# Reading a nanobody interface on ribonuclease P protein component 4

A histidine on one of the target's helices meets side chains from two different loops of the starting nanobody. Around it lie hydrophobic patches and charged residues. The target is ribonuclease P protein component 4 from an unclassified Candidatus Micrarchaeota archaeon, possibly just one domain of it. All structures and binding changes here are a model's predictions, not observations.

Target sequence: MQKRRDSKITIVVRERVEILLSEAHKIAKSNLVRAKRYIKLARRLAEKYRVRFTRVQKMHFCKKCNTPFVPGHNVKIGFDLRAHQIIYECKNCRAVIKFPYKKRKLHKQ

Starting nanobody: EVQLVESGGGLVQTGDSLRLSCAASGSFSLFNTPAWFRQAPGKQRELVARVISFDITEYADFAKVRFTISRDTAKQTVYLQMSSLRPEDTAVYYCAVRRLGKTYWGQGTQVTVSS

The predicted pose of the binder on its target:
Amino acid sequence: MQKRRDSKITIVVRERVEILLSEAHKIAKSNLVRAKRYIKLARRLAEKYRVRFTRVQKMHFCKKCNTPFVPGHNVKIGFDLRAHQIIYECKNCRAVIKFPYKKRKLHKQ
Amino acid sequence: EVQLVESGGGLVQTGDSLRLSCAASGSFSLFNTPAWFRQAPGKQRELVARVISFDITEYADFAKVRFTISRDTAKQTVYLQMSSLRPEDTAVYYCAVRRLGKTYWGQGTQVTVSS
């Protein structure tokens, strides 16, 4: 929960970032080059205005190569139960990205 | 702005199954995290299930075996399949979506499980 109100600029930037990420995912399988550009633009915009990505947003693209993740296509998702981590392996650049989780709260459908 | 409408509640007997639906109006994206909560009389609202990312879900301990959250992105609909219902599952069930730091709630649907 946020402790203070965002500025008007921050709200607009967050909305723009979400649009760019969404557009990247729409074309991730059909035009990877453009999809990566959209991710790169979203990251540049977030950096310029010092807007942090949400955890959910970070889980949807590769921070190393800007590939939007599409399960079953370009990312392998696994669990390290001992370390309490979700493990993402990007198939485009082979980067391994780890996300912590709380014990006993995660299931894959 | 996101508006949510739940349906599928009702009166059922112990052991029955029931499927709740939540229709979302407005934009429903991958970055919205849908969830179901419930509130029994005299108790605080509690999480039942939440989608975190793709098909990764978080369940309350009481729901892990008996309940399943799912979604149909084409229909902008979220489901809660409940099985082996018990009287202690009696509650108002709420659909919720978190978007850009805000949580949006439906009005709820009553589920009553009789002995």
């Amino acid at each position: 929960m946020q402790k203070r109100r965002d500025s008007k600029i921050t709200i607009v930037v967050r909305e723009r970032v979400e649009i760019l990420l969404s557009e990247a995912h729409k074309i991730a399988k059909s035009n990877l080059v453009r999809a990566k550009r959209y991710i790169k633009l979203a990251r540049r915009l977030a950096e310029k205005y010092r807007v942090r990505f949400t955890r959910v947003q970070k889980m949807h693209f590769c921070k190393k190569c800007n590939t939007p993740f599409v399960p079953g296509h370009n990312v392998k998702i696994g669990f390290d139960l001992r370390a309490h981590q979700i493990i993402y392996e990007c198939k485009n650049c082979r980067a391994v990205i780890k996300f912590p989780y709380k014990k006993r709260k995660l299931h894959k459908q | 702005e996101v508006q949510l409408v739940e349906s599928g509640g009702g009166l059922v007997q112990t052991g029955d199954s029931l499927r709740l639906s939540c229709a979302a109006s407005g934009s429903f994206s991958l970055f919205n995290t849908p969830a179901w909560f419930r509130q029994a009389p005299g108790k605080q609202r509690e999480l039942v299930a939440r989608v975190i990312s793709f098909d990764i879900t978080e369940y309350a301990d009481f729901a892990k075996v008996r309940f399943t959250i799912s979604r149909d992105t084409a229909k902008q609909t979220v489901y809660l399949q409940m099985s082996s219902l018990r009287p202690e599952d009696t509650a108002v069930y709420y659909c919720a979506v978190r978007r850009l730091g805000k949580t949006y709630w439906g009005q709820g649907t009553q589920v009553t499980v009789s002995s």

Numbering runs sequentially along each chain, without an antibody scheme, making that histidine His60. Each trial mutates the incumbent, the best design so far, and is compared with it.

## 1. What do D55S + L100M do?

Binder Asp55 lies against target Lys108 and pairs backbones with Gln109, while binder Leu100 rests on target Arg14. The pair is predicted to be deleterious. The variant has no reliable pose, so the cause stays open.

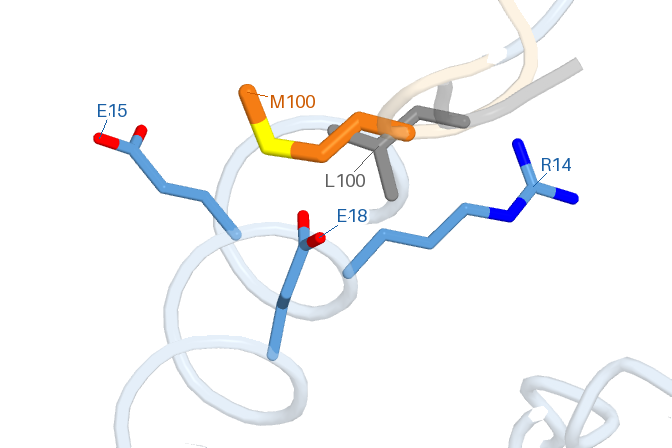
L100M beside target Arg14, Glu15 and Glu18, with the old side chain gray, the new one orange and target residues blue. The close-ups each come from a single predicted structure, whose polar contacts are dashed; a bond that most other predictions lack is treated as absent in the text.

## 2. How does I56P + R98S fare?

Ile56 in CDR2 nestles against target Phe79 and Ile86; Arg98 in CDR3 has no stable partner. The result is a predicted loss, with an uncertain pose. Proline may distort CDR2, although Arg98 could also matter indirectly.

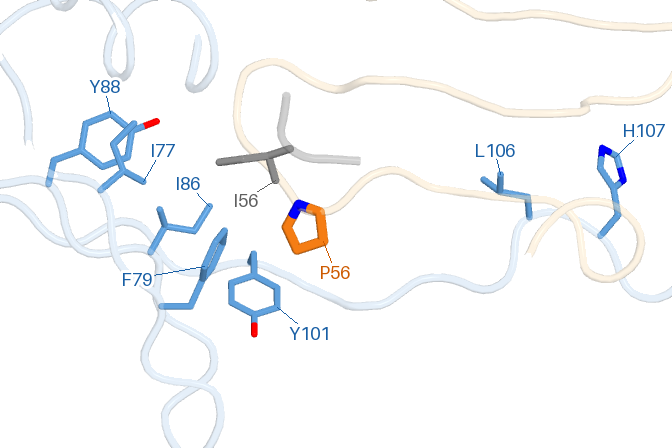
I56P near target Phe79 and Ile86.

## 3. What follows from F31N + S53Y?

Phe31 in CDR1 contacts target Glu18, Leu21, Ser22, His25, Gln57 and His60. Binder Ser53 touches target Met59 and hydrogen-bonds to Tyr88. The variant is a poorer predicted binder, and its placement is unclear. Asparagine may cover too little surface, or tyrosine may crowd its site.

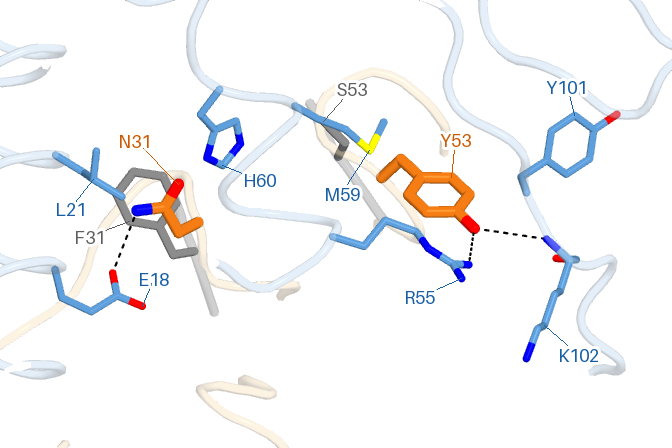
F31N + S53Y near target Leu21, Met59 and His60.

## 4. Does G101N matter?

Gly101 in CDR3 makes no lasting target contact. The mutation is predicted to be neutral and is not kept. Asn101 only grazes target Thr54, which probably adds little, and binder Tyr59 loses its hydrogen bond to target Gln109.

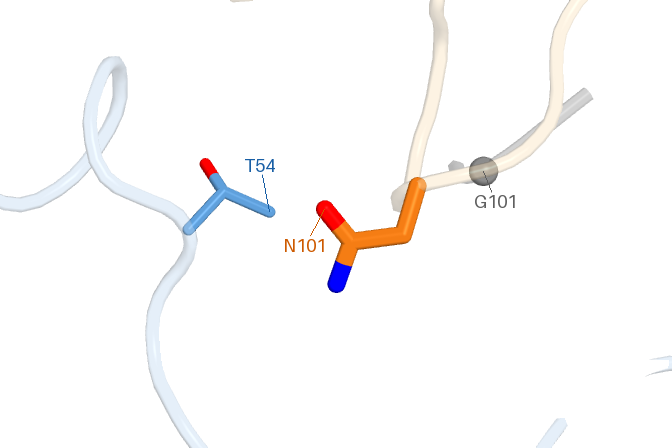
G101N beside target Thr54.

## 5. What about L30Y + R99K?

Leu30 in CDR1 leans on target His25 and His60, and Arg99 in CDR3 forms a salt bridge with target Glu18. The predicted effect is about nil, so the incumbent stays. Lysine preserves the charge, but without a dependable pose we cannot tell whether the bridge survives.

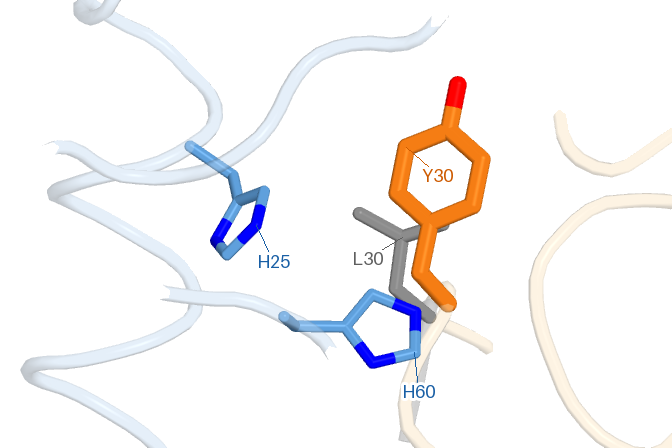
L30Y beside target His25 and His60.

## 6. Where does F31S + S53I lead?

Binder Phe31 spans the target helices bearing Leu21 and His60, while Ser53 bonds to target Tyr88. These mutations are predicted to destabilize the complex. No trustworthy pose emerges. Losing the ring is a plausible cause, as in trial 3, but both trials also alter position 53.

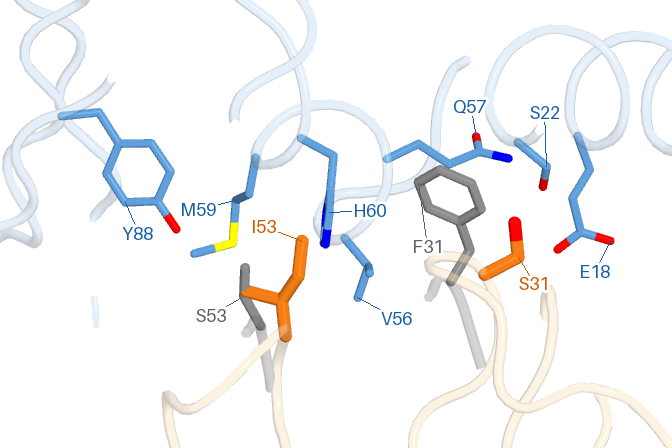
F31S + S53I overlaid on the earlier pose, near target Gln57, Met59, His60 and Tyr88.

## 7. What does F54I change?

Phe54 in CDR2 sits against target His60, Phe69 and Pro71. The predicted effect is negative. The new contacts are uncertain, but this lone mutation suggests that a branched aliphatic side chain cannot replace a flat ring among these cyclic neighbours.

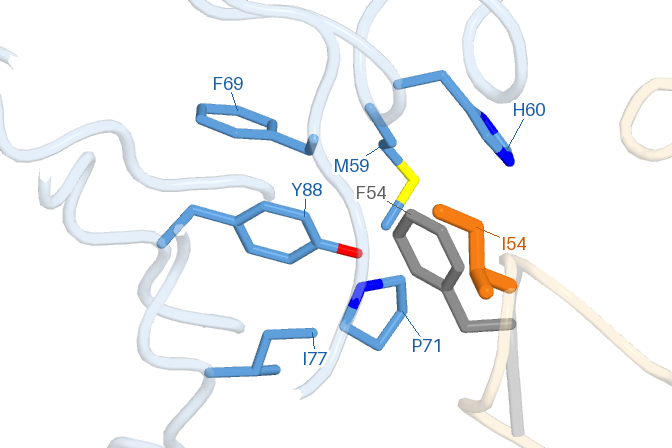
F54I near target His60, Phe69 and Pro71.

## 8. How about F31Y + E58D?

Binder Phe31 lies across the target's helices, and Glu58 in CDR2 just brushes target Lys105. The pair is predicted to be neutral and is dropped. Tyr31 keeps target Leu21, Ser22, Gln57 and His60 and hydrogen-bonds to the Leu21 backbone, perhaps offsetting lost packing on Glu18 and His25. Asp58 skims target Arg104.

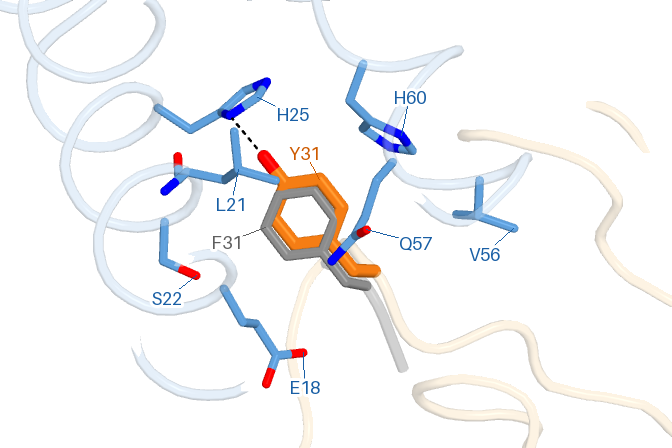
F31Y near target Leu21, Ser22, Gln57 and His60.

## 9. What happens with E58R?

Binder Glu58 has only its faint contact with target Lys105. Reversing the charge brings a predicted loss. The pose is unresolved, but repulsion from this lysine- and arginine-rich target loop is a reasonable inference.

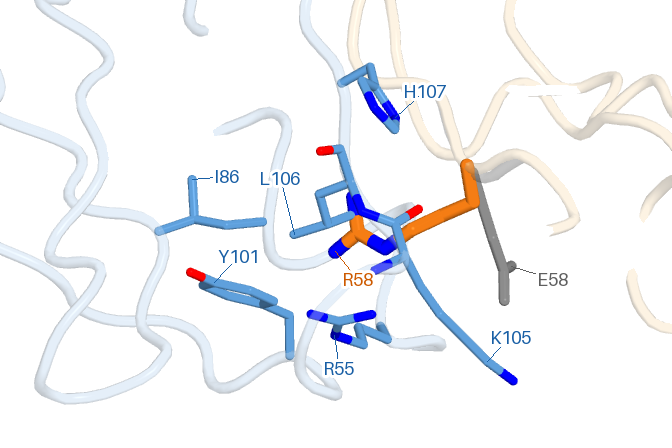
E58R overlaid on the earlier pose, near target Arg55 and Lys105.

## 10. What comes of L30I + G101N?

Binder Leu30 contacts target His25 and His60, while Gly101 has no regular partner. The combination is predicted to be beneficial and becomes the incumbent. Ile30 meets the same histidines, Asn101 grazes target Thr54, and binder Thr57 stops packing against target Gln109. Since G101N alone was neutral, Ile30 is the likelier contributor, though the contacts do not show why.

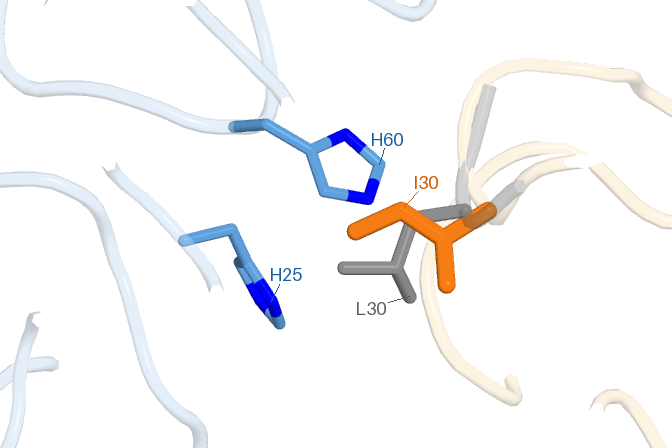
L30I beside target His25 and His60.

## 11. How does F31Y + L100I turn out?

Binder Phe31 now touches target Glu18, Leu21, Ser22, Gln57 and His60, and Leu100 rests on target Arg14. This variant is a poorer predicted binder, with no settled pose. Tyr31 appeared tolerated in trial 8, which casts suspicion on Ile100, but the background has changed.

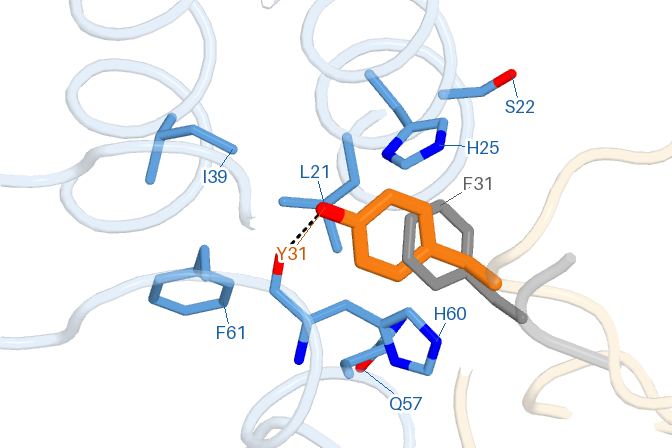
F31Y near target Leu21, His25 and His60.

## 12. What is the effect of I30G?

Binder Ile30 covers target His25 and His60. Glycine brings a large predicted loss. The model cannot place the variant firmly; removing the side chain probably sacrifices packing and loosens CDR1.

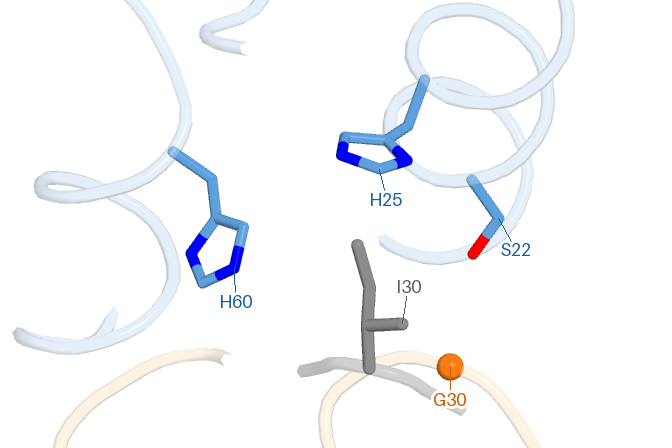
I30G overlaid on the earlier pose, near target His25 and His60.

## 13. What does S29N + S53V bring?

Ser29 in CDR1 lightly touches target Glu18 and Ser22. Binder Ser53 contacts target Met59 and hydrogen-bonds to Tyr88. The predicted gain is large, and both mutations are carried forward.

Asn29 skims target Glu18, and Val53 keeps Met59 without the Tyr88 bond. Binder Glu58 loses the packing and salt bridge it had in the incumbent with target Arg104. Valine may suit the nonpolar methionine better than serine does, but neither mutation is tested alone.

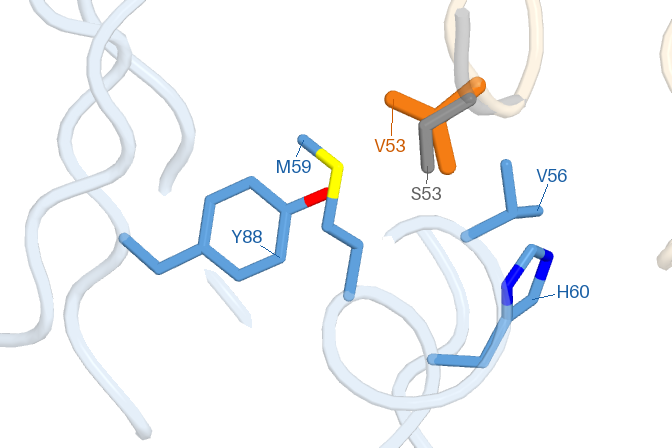
S53V near target Val56, Met59 and Tyr88.

## 14. How is I52M + D55L received?

In CDR2, Ile52 now only brushes target Arg55, Val56 and Ile86, and Asp55 has no persistent contact. The pair is predicted to be deleterious. Yet Met52 reaches target Leu106, Leu55 pairs backbones with target Gln109, Val53 gains target His60, and Glu58 regains its bridge to target Arg104. These added contacts do not explain the outcome.

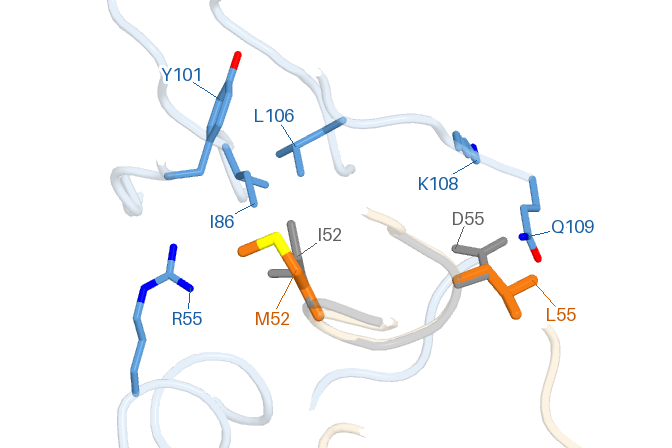
I52M + D55L near target Arg55, Leu106 and Gln109.

## 15. Does N32S make a difference?

Asn32 in CDR1 makes a glancing contact with target Glu18. The mutation is predicted to stabilize the complex, giving a new incumbent. Ser32 has no steady partner, but binder Asn29 now hydrogen-bonds to target Glu18, Phe31 gains packing on that glutamate, and Val53 reaches target Val56. The smaller residue may let its neighbours settle closer.

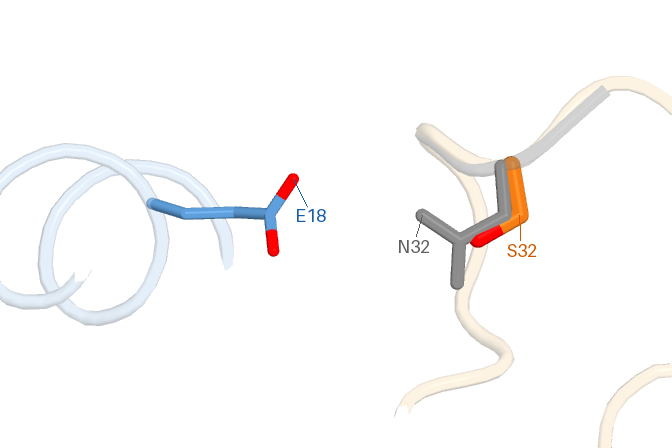
N32S near target Glu18.

## 16. What results from F31P + L100F?

Binder Phe31 holds its broad patch from target Glu18 to His60, while Leu100 skirts target Arg14, Glu18, Thr54 and Gln57. The predicted effect is strongly negative, and the pose is doubtful. Proline removes the aromatic ring and constrains CDR1, a likely cost, though the bulkier Phe100 may contribute.

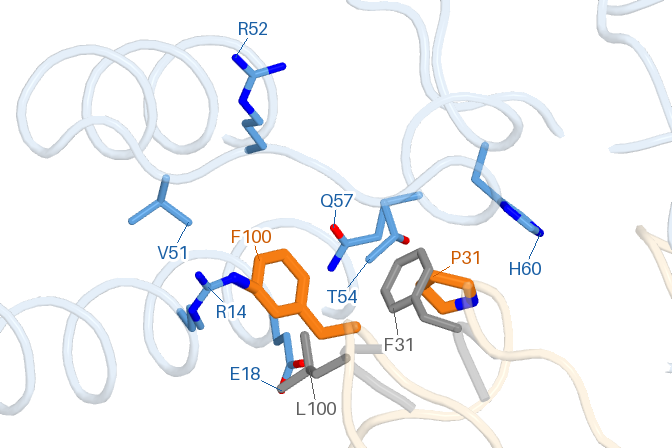
F31P + L100F near target Arg14, Glu18, Gln57 and His60.

## 17. How does R50S + F54L compare?

Arg50 in CDR2 sits close to the like charge of target Arg104. Binder Phe54 now contacts target His60, Phe69, Pro71, Ile77 and Tyr88. The variant is a much poorer predicted binder.

Ser50 makes no steady contact, and Leu54 loses target Phe69 and Ile77. Binder Asp55 and Ile56 pick up target Pro71 and Ile77 respectively, but Val53 leaves target Val56 and binder Lys64 nears the like-charged target Lys105. An underfilled pocket would fit trial 7, although R50S may share the blame.

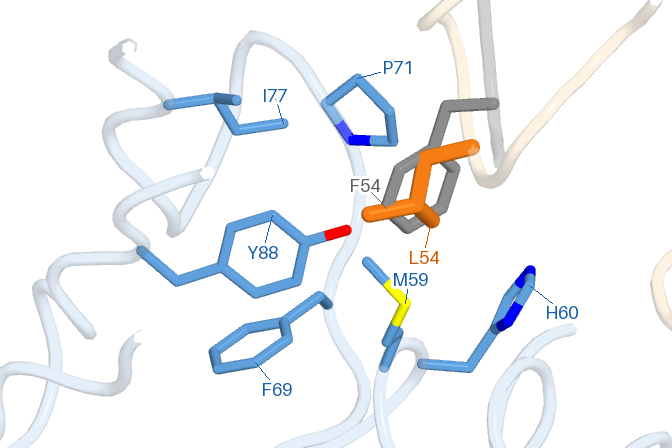
F54L near target His60, Phe69, Pro71, Ile77 and Tyr88.

## 18. What do F54I + R99Q do?

Binder Phe54 occupies the pocket around target Phe69, and Arg99 forms salt bridges with target Glu15 and Glu18. A large predicted loss follows, without a credible pose. F54I was already unfavorable alone, and uncharged glutamine cannot form those bridges, so both may contribute.

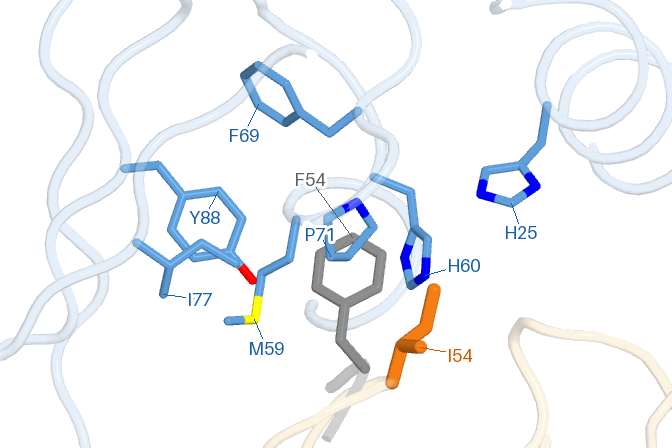
F54I near target His60, Phe69 and Tyr88.

## What does this target want?

The best design comes from trial 15 and carries S29N + L30I + N32S + S53V + G101N. It is a far better predicted binder than the start, with a confidently modelled interface.

Final nanobody: EVQLVESGGGLVQTGDSLRLSCAASGSFNIFSTPAWFRQAPGKQRELVARVIVFDITEYADFAKVRFTISRDTAKQTVYLQMSSLRPEDTAVYYCAVRRLNKTYWGQGTQVTVSS

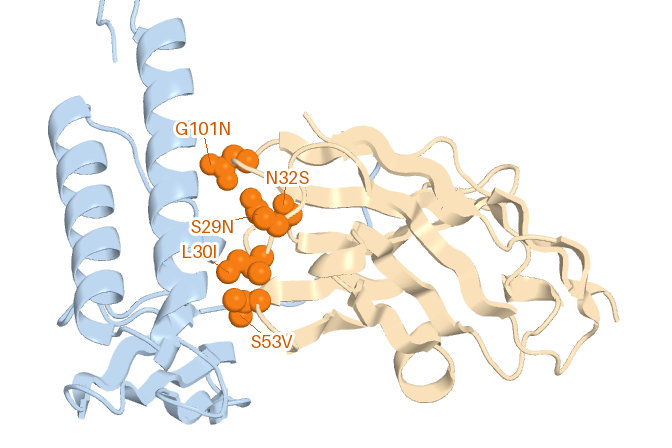
The final complex, with the target pale blue, the binder pale orange and side chains that differ from the start as orange spheres.

The predictions favor aromatic rings on either side of target His60: binder Phe31 toward Leu21 and His25, and binder Phe54 toward Phe69, Pro71, Ile77 and Tyr88. Branched hydrophobic residues complete the patch, with binder Ile30 on target His25, Val53 on target Val56 and Met59, and Ile56 on target Phe79 and Ile86.

At the edges, they favor a positive residue at binder position 99 facing target Glu15 and Glu18, a hydrogen-bonding Asn29 with a small Ser32 nearby, and an acidic residue at 58 beside the target's basic loop.

They disfavor glycine at binder position 30, an aliphatic residue at 54 and arginine at 58. Small residues at 31 and proline at 31 or 56 also look risky, though these appear only in paired mutations. Extra contacts alone do not guarantee a predicted gain.